# A minibinder on the helical face of a Ralstonia phage protein

A single arginine sits among the largely nonpolar side chains of this binding site on a Ralstonia phage protein, with glutamates toward its edges. The binder was an 88-residue helical miniprotein. Structures and outcomes alike were computed, with each verdict on binding drawn from a predicted interface rather than a measurement.

Target sequence: MNVTITSNEAQAEPATTVPTGNLNDGMTVTDAKGRSITLKRPTLLAQFCLVEAAGESASNAVYMNMVRPILFVTAINGESVLQPTTKLQVDSLIQRLGEEGYEAIATALLVEMGATTQEEEIASLKK

Starting binder: DDDDEKYYKRLFIYFILFRKTGFLFLLLIYLLKAKRKGKDTKKIRRMVLKKLKKTFKELREEFEDDEEFQEIIDEYEEQFLEFLDAIQ

Backbone model:
Amino acid sequence: MNVTITSNEAQAEPATTVPTGNLNDGMTVTDAKGRSITLKRPTLLAQFCLVEAAGESASNAVYMNMVRPILFVTAINGESVLQPTTKLQVDSLIQRLGEEGYEAIATALLVEMGATTQEEEIASLKK
Amino acid sequence: DDDDEKYYKRLFIYFILFRKTGFLFLLLIYLLKAKRKGKDTKKIRRMVLKKLKKTFKELREEFEDDEEFQEIIDEYEEQFLEFLDAIQ
Repeated sequence: MNVTITSNEAQAEPATTVPTGNLNDGMTVTDAKGRSITLKRPTLLAQFCLVEAAGESASNAVYMNMVRPILFVTAINGESVLQPTTKLQVDSLIQRLGEEGYEAIATALLVEMGATTQEEEIASLKK
Repeated sequence: DDDDEKYYKRLFIYFILFRKTGFLFLLLIYLLKAKRKGKDTKKIRRMVLKKLKKTFKELREEFEDDEEFQEIIDEYEEQFLEFLDAIQ
């Protein structure tokens, strides 16, 4: 039986795109420019490689924390994003994401991680 | 080679700091967003400062006998404190 799903397959993909998934399987956010950014929890190796790619900038805590969200990016508008291996590649990805991309990613990470860790941390502080 | 060993030791130290301070970054973003919304940020700021001090205290204790690690920990903490102060 060849039940051809018409152009609805293309629309079904956007229509079946849940605004959020989870970081283990991949989640998608939309930035202020309308770009679809796919996020996934980075491996330990990816984290080490980012620190190495940062080079001497690894001593700059503000820089390292500002670039941390790029670890989670696996695709932009469906195009795969390779993990940067040089400082130039790190900085290029930051510029590509821009303020709009960065804010969407940071907000998503804050919601995903803050709900569980923040509540536990607040309870710990009350003791 | 001594130069290579120093390079990889420093790289490892920054890797540890990167992993241990990720939550502090999220707290700083949370503080910034609360301030933009005009919320009272005094409690949030105090929580961030307390977590910051606890994180770096634990790092100093874990690497107590490593003076190079202590110096880099101090540099990192100072940068976080400066960033926190800039948020106001």

That arginine is target R68. In the starting model, binder helix 1 ran from target F48 and V51, past R68, to L110 and E103, while helix 3 lay against target S59 to N65. Each step was made on the running best and compared with it. Mutations always refer to the binder.

## Contacts of helices 1 and 3

In step 1, Y30K+K33I+Y76W boosted predicted affinity for the target. W76 kept the tyrosine's contact with target A61, reached M64, and moved its backbone hydrogen bond from target A58 to S59. K30 settled against target L110, and binder I29 met A106. I33 gave up the lysine's salt bridge to target E103 and hydrogen bond to T107. Added nonpolar contact may have outweighed those losses, though no single mutation can be credited. All three were carried forward.

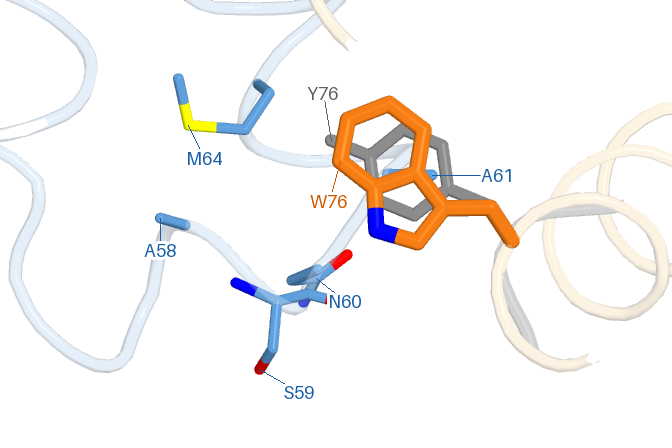
Y76W beside target S59, A61 and M64, with the old side chain gray, the new one orange and target residues blue. The close-ups each come from a single predicted structure, whose polar contacts are dashed; the text counts only contacts that most of the models share.

Step 2 modified the binder through L11Y+Y14Q+L26S, and its predicted affinity fell sharply. Y11 stayed on target F48 and V51 but lost E52, Q14 lost A58, and S26 touched L110 in place of M113. Binder W76 also lost its hydrogen bond. Each new side chain was more polar than the old, which probably suited these nonpolar surfaces poorly. The set was dropped.

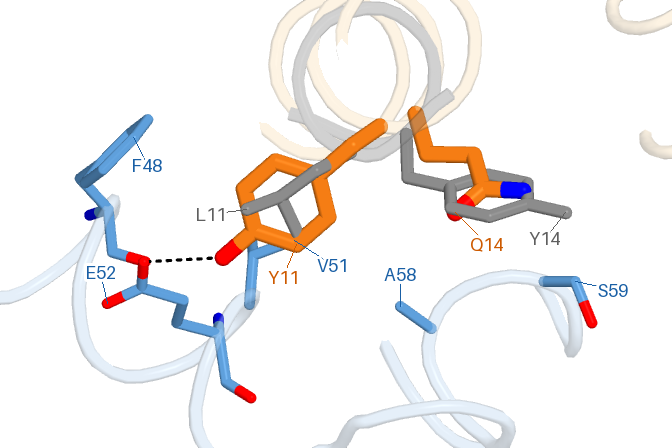
L11Y and Y14Q with target F48, V51, E52, A58 and S59.

When F18V was introduced in step 3, modelled binding improved. The phenylalanine had touched target Q47, L50, V51, M64, R68 and L71, with a backbone hydrogen bond to R68. Valine covered just M64, N65 and R68, while binder Y14 gained target V51 and binder F23 gained L110. The smaller side chain may have let the helix seat differently, even though the L44 contacts were lost and binder R19 came close to the like charge of target R68. V18 was kept.

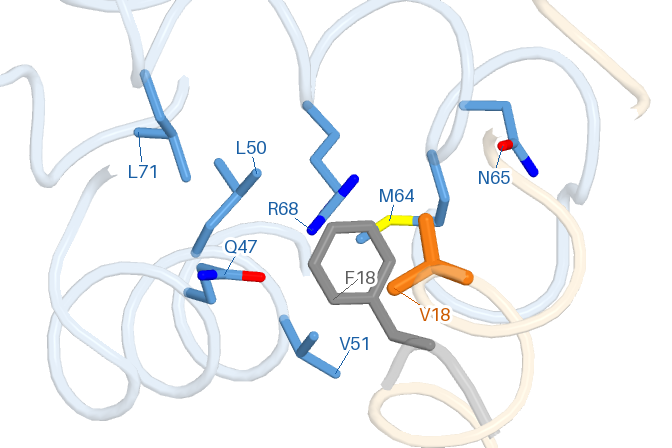
F18V among target Q47, V51, M64, N65 and R68.

## The middle of helix 1 and neighboring helix 2

In step 4, K20R+F23Y+K30Y+I33M raised predicted affinity. Y23 held the phenylalanine's contacts with target L110, M113 and G114 and extended to Q118, a plausible neighbor for a hydroxyl. Y30, restoring the starting residue, lay on target L110 as the lysine had. M33 took over the isoleucine's contact with E103, and position 20 had no consistent partner before or after. Y23 made the visible difference but was not tested alone. All four entered the running best.

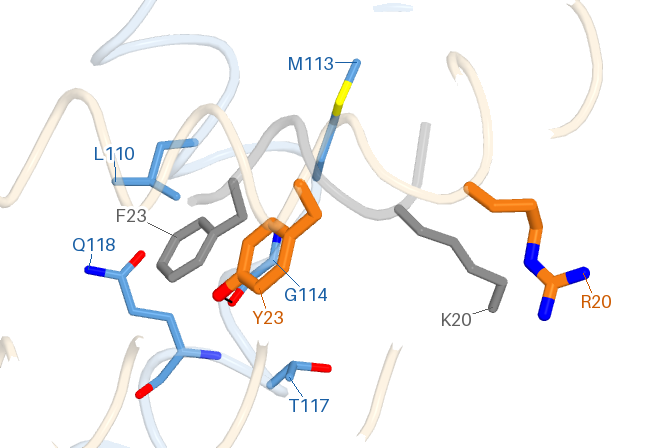
F23Y and K20R, shown with target L110, M113, G114 and Q118.

With V18L+F25W+L26V+L27D in step 5, the binder's computed affinity dropped steeply. L18 lost target N65. W25 left V62 and M66 for a broader patch including R68, P69 and L109, while V26 lost A106 and L109 and picked up M113. D27 gave up L110, and binder Y23 slipped off L110 and M113. The large indole may have displaced its neighbors, and a new salt bridge from binder K37 to target E103 did not compensate. None was retained.

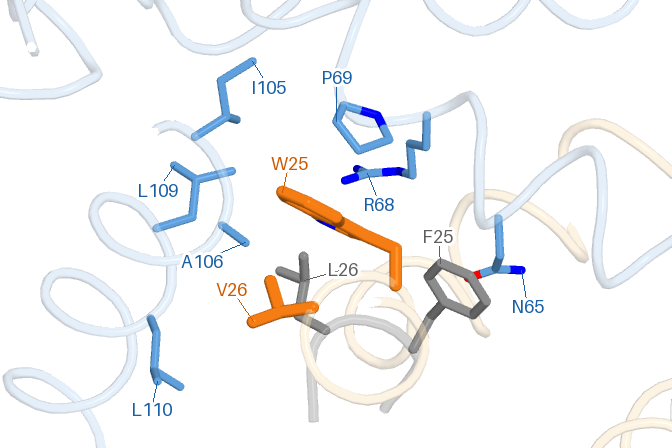
F25W and L26V near target N65, R68, P69, A106, L109 and L110.

When step 6 brought in Y14L+Y23N+M33R, predicted binding was greatly weakened. The complex could not be modelled reliably, so the new contacts are unknown. The variant had removed the rings lying on target A58 and S59 and on the L110 to Q118 patch. Those losses may have outweighed any attraction between R33 and target E103. It was set aside.

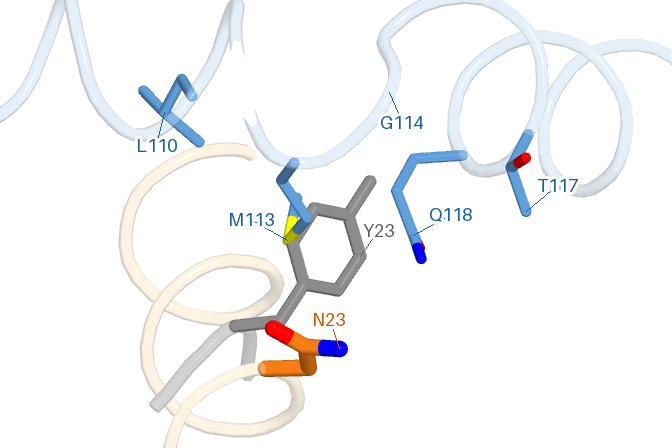
Y23N with target L110, M113, G114 and Q118.

In step 7, K43R spared predicted affinity, leaving it about the same. This helix 2 lysine only grazed target L125 and K127, and arginine likewise only brushed S124 and K127. Exchanging positive side chains at the fringe apparently mattered little, and K43 stayed.

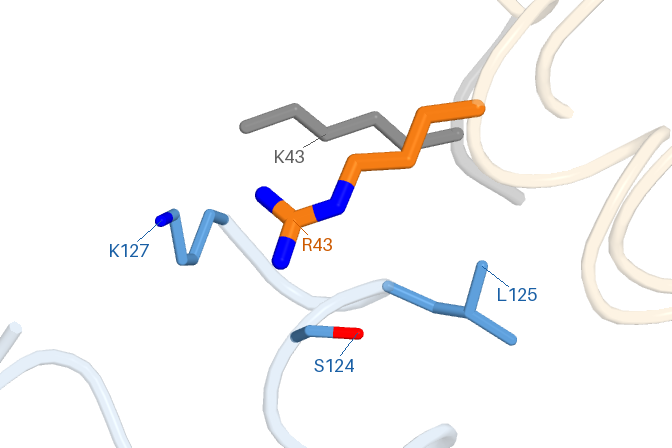
K43R near target S124, L125 and K127.

Step 8 altered the binder through V18E, and its expected affinity fell sharply. No dependable bound arrangement emerged. Although target R68 might seem to invite an acid, the valine also lay against M64 and N65, and burying a carboxylate there probably cost more than a charge pair could repay. Valine was retained.

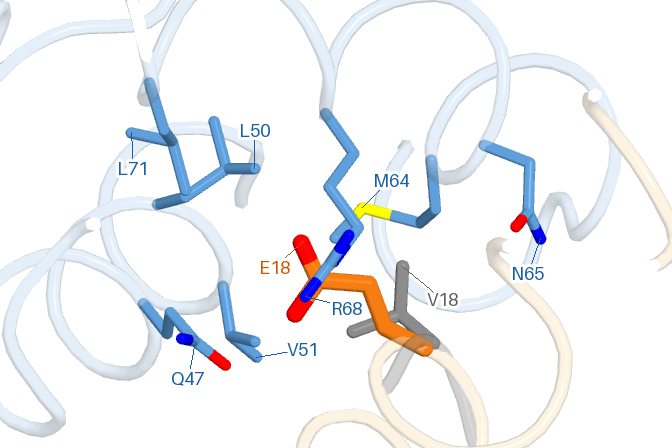
V18E with target V51, M64, N65 and R68.

When Y23T was introduced in step 9, modelled binding weakened. Tyrosine had spanned target L110, M113, G114 and Q118, whereas threonine made only glancing contact with M113. Threonine also has a hydroxyl, so the ring's reach and surface were probably what was missed. Y23 remained.

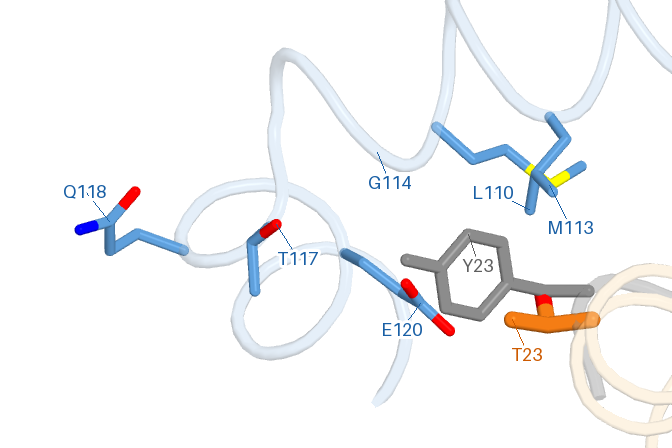
Y23T beside target L110, M113, G114 and Q118.

In step 10, R19I+G22H+Y23V+Y30W compromised predicted affinity. I19 removed the positive charge near target R68 but also the hydrogen bond to Q47. H22, replacing a glycine that hardly met the target, hydrogen-bonded to N65 and touched R68, P69 and M113. W30 stayed on L110, V23 kept only M113, and binder V18 lost N65. The decline fits the earlier result with a short residue at 23, though the other mutations may have contributed. The set was discarded.

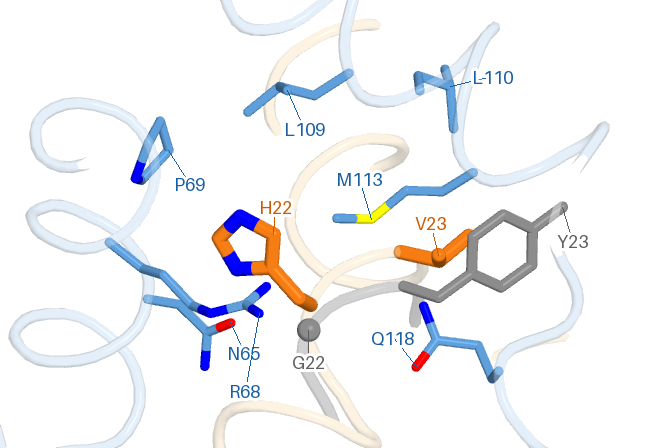
Y23V and G22H with target N65, R68, P69, L110 and M113.

## The target surface from S59 to M66

Step 11 changed the binder through Q79T, and its predicted affinity plunged. The glutamine on helix 3 had hydrogen-bonded to the backbone of target S59 and A61. Threonine still touched A61 but made neither bond, probably because it is too short to reach. Q79 was kept.

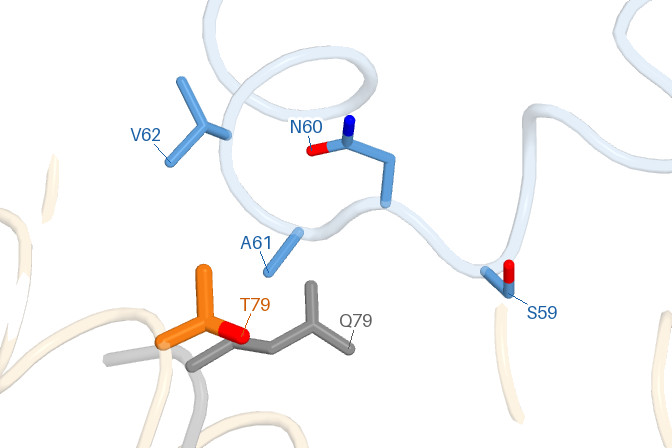
Q79T beside target S59, N60, A61 and V62.

When F25M was made in step 12, computed binding was much weaker. Phenylalanine had rested on target V62, N65 and M66, and methionine lost M66. That modest change does not fully explain so large a drop, though a flat, rigid ring may fill the space better than a flexible chain. F25 stayed.

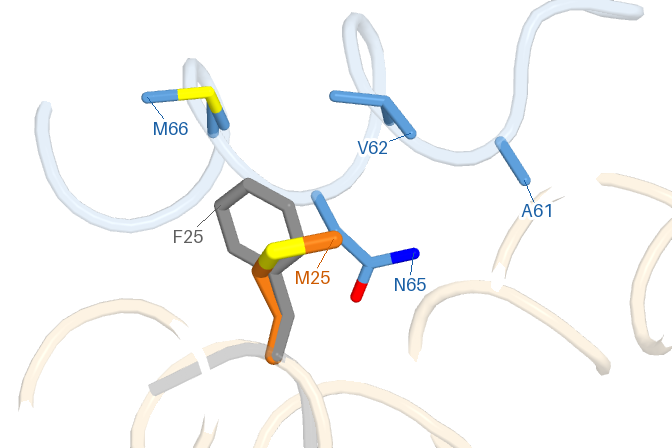
F25M with target V62, N65 and M66, the old binder laid onto the new pose.

In step 13, L27N+M47F+Q79E severely compromised predicted affinity. N27 only skimmed target L110, which the leucine had lain against, and F47 lost the methionine's contact with target L125. E79 kept a hydrogen bond to the backbone of A61 but lost the one to S59. Unlike glutamine, a charged glutamate cannot donate to a backbone carbonyl, which may explain part of the loss. The running best was unchanged.

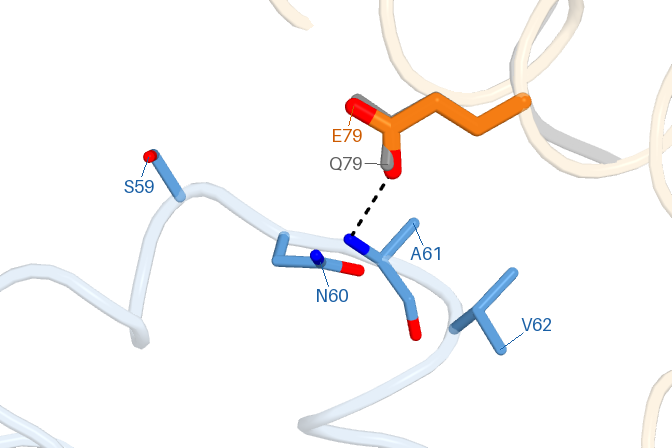
Q79E next to target S59, N60, A61 and V62.

Step 14 modified the binder through F15R+F25D+W76E, and its expected affinity collapsed. The prediction gave no trustworthy placement. Charges had replaced F15 on target Q47, F48 and V51, F25 on V62, N65 and M66, and W76 on A61 and M64. These largely nonpolar surfaces probably could not accommodate them, but the individual costs are unknown. None was adopted.

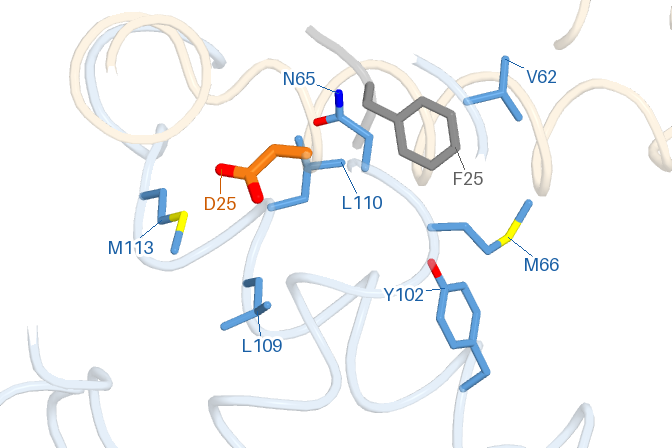
F25D near target V62, N65 and M66, the variant laid onto the earlier design's pose.

## Along the length of helix 1

When L11F+R19W+L27I+K43W was introduced in step 15, predicted binding weakened greatly. Again the binder could not be placed with confidence. The leucines had touched target F48, V51 and E52 from position 11 and L110 from position 27, while R19 had hydrogen-bonded to Q47. Crowding by larger rings is possible, but no contacts were available to show it. The variant was dropped.

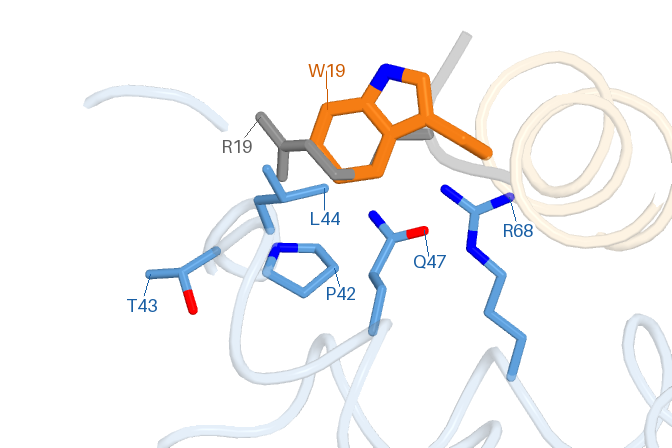
R19W with target L44, Q47 and R68.

In step 16, V18Q+R19Y+L26Y sharply reduced predicted affinity. The modelled complex was too uncertain to read. Glutamine put a longer, polar group where valine had met target M64, tyrosine replaced the arginine bonded to Q47, and Y26 may have been too large for the leucine's place among A106, L109 and L110. These mutations were not carried forward.

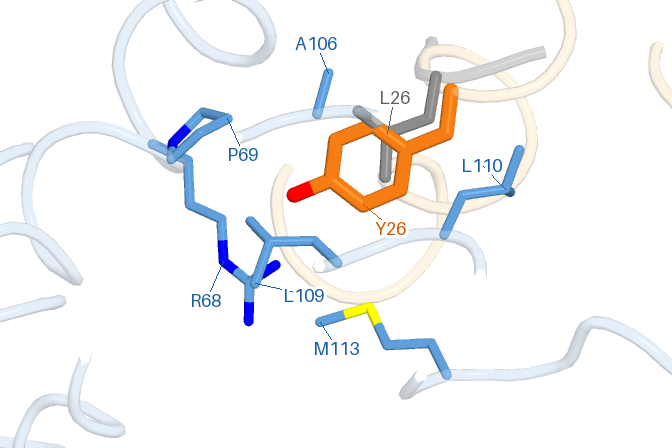
L26Y among target A106, L109, L110 and M113.

With L11H in step 17, the binder's computed affinity fell. Leucine had touched target F48, V51 and E52, but histidine kept only V51. A polar ring seems a poorer match for this patch than a branched aliphatic chain, and L11 was retained.

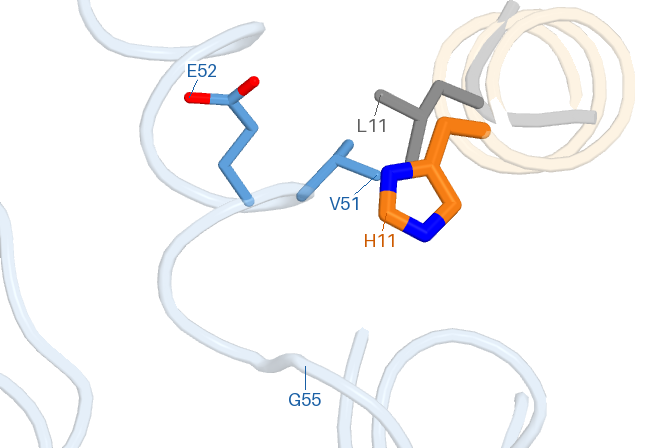
L11H by target V51, E52 and G55, the old binder laid onto the new pose.

When V18I+L26P+M33I+R36S was introduced in step 18, modelled binding was far weaker. I18 lost target N65, and S36 lost the arginine's salt bridges to E99 and E103. I33 stayed on E103. P26 kept the leucine's partners, A106, L109 and L110, but proline lacks the backbone NH that a helix needs and may have distorted it. Consistent with a shift, binder Y23 lost target L110 and G114, and binder T21 and F25 made new backbone hydrogen bonds with N65. The set was not kept.

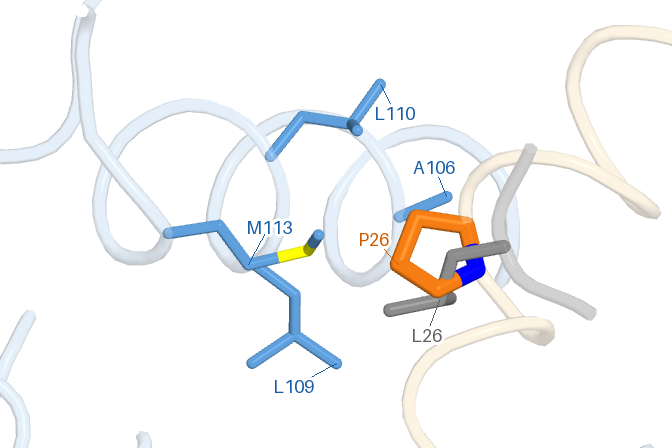
L26P against target A106, L109, L110 and M113.

## The resulting complex

The best design overall came from step 4 and differed from the start by F18V+K20R+F23Y+K33M+Y76W. Its interface was modelled with confidence, and its predicted binding was far better than that of the starting binder.

Final binder: DDDDEKYYKRLFIYFILVRRTGYLFLLLIYLLMAKRKGKDTKKIRRMVLKKLKKTFKELREEFEDDEEFQEIIDEWEEQFLEFLDAIQ

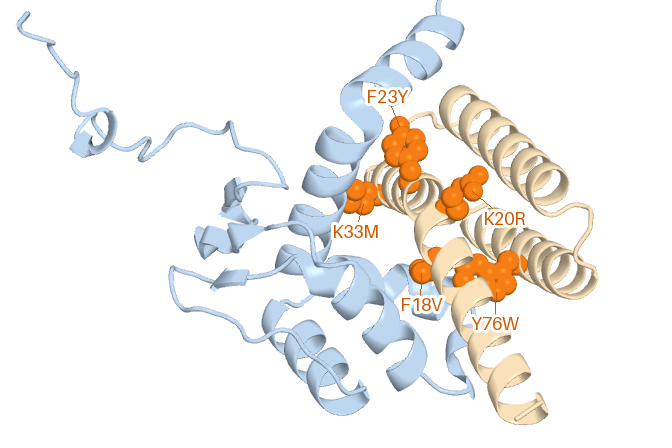
The whole final complex, with the target pale blue, the binder pale orange and side chains that differ from the start as orange spheres.

## What the target wants from a binder

The predictions favored a mostly nonpolar face on helix 1, matched in size to each patch. Single mutations gave the clearest evidence. They favored leucine at binder position 11 against target F48 and V51, a small valine at 18 against M64, N65 and R68, an aromatic ring at 23 across L110 to Q118, and phenylalanine at 25 on V62 and M66. On helix 3, they favored glutamine at 79, which could reach the backbone of target S59 and A61.

Support was less direct for binder Y14, F15, L26, L27 and W76 on their largely nonpolar patches, for R19 bonded to target Q47, and for R36 paired with target E99 and E103, because these changed only in combinations.

The models argued against an acid at 18 despite the nearby arginine, short side chains at 23 or 79, histidine at 11 and methionine at 25. Charges on the nonpolar contacts and proline within helix 1 also appeared only in variants predicted to bind much more weakly. Extra bulk was no guarantee of predicted affinity, since valine at 18 outperformed a phenylalanine that touched more of the target.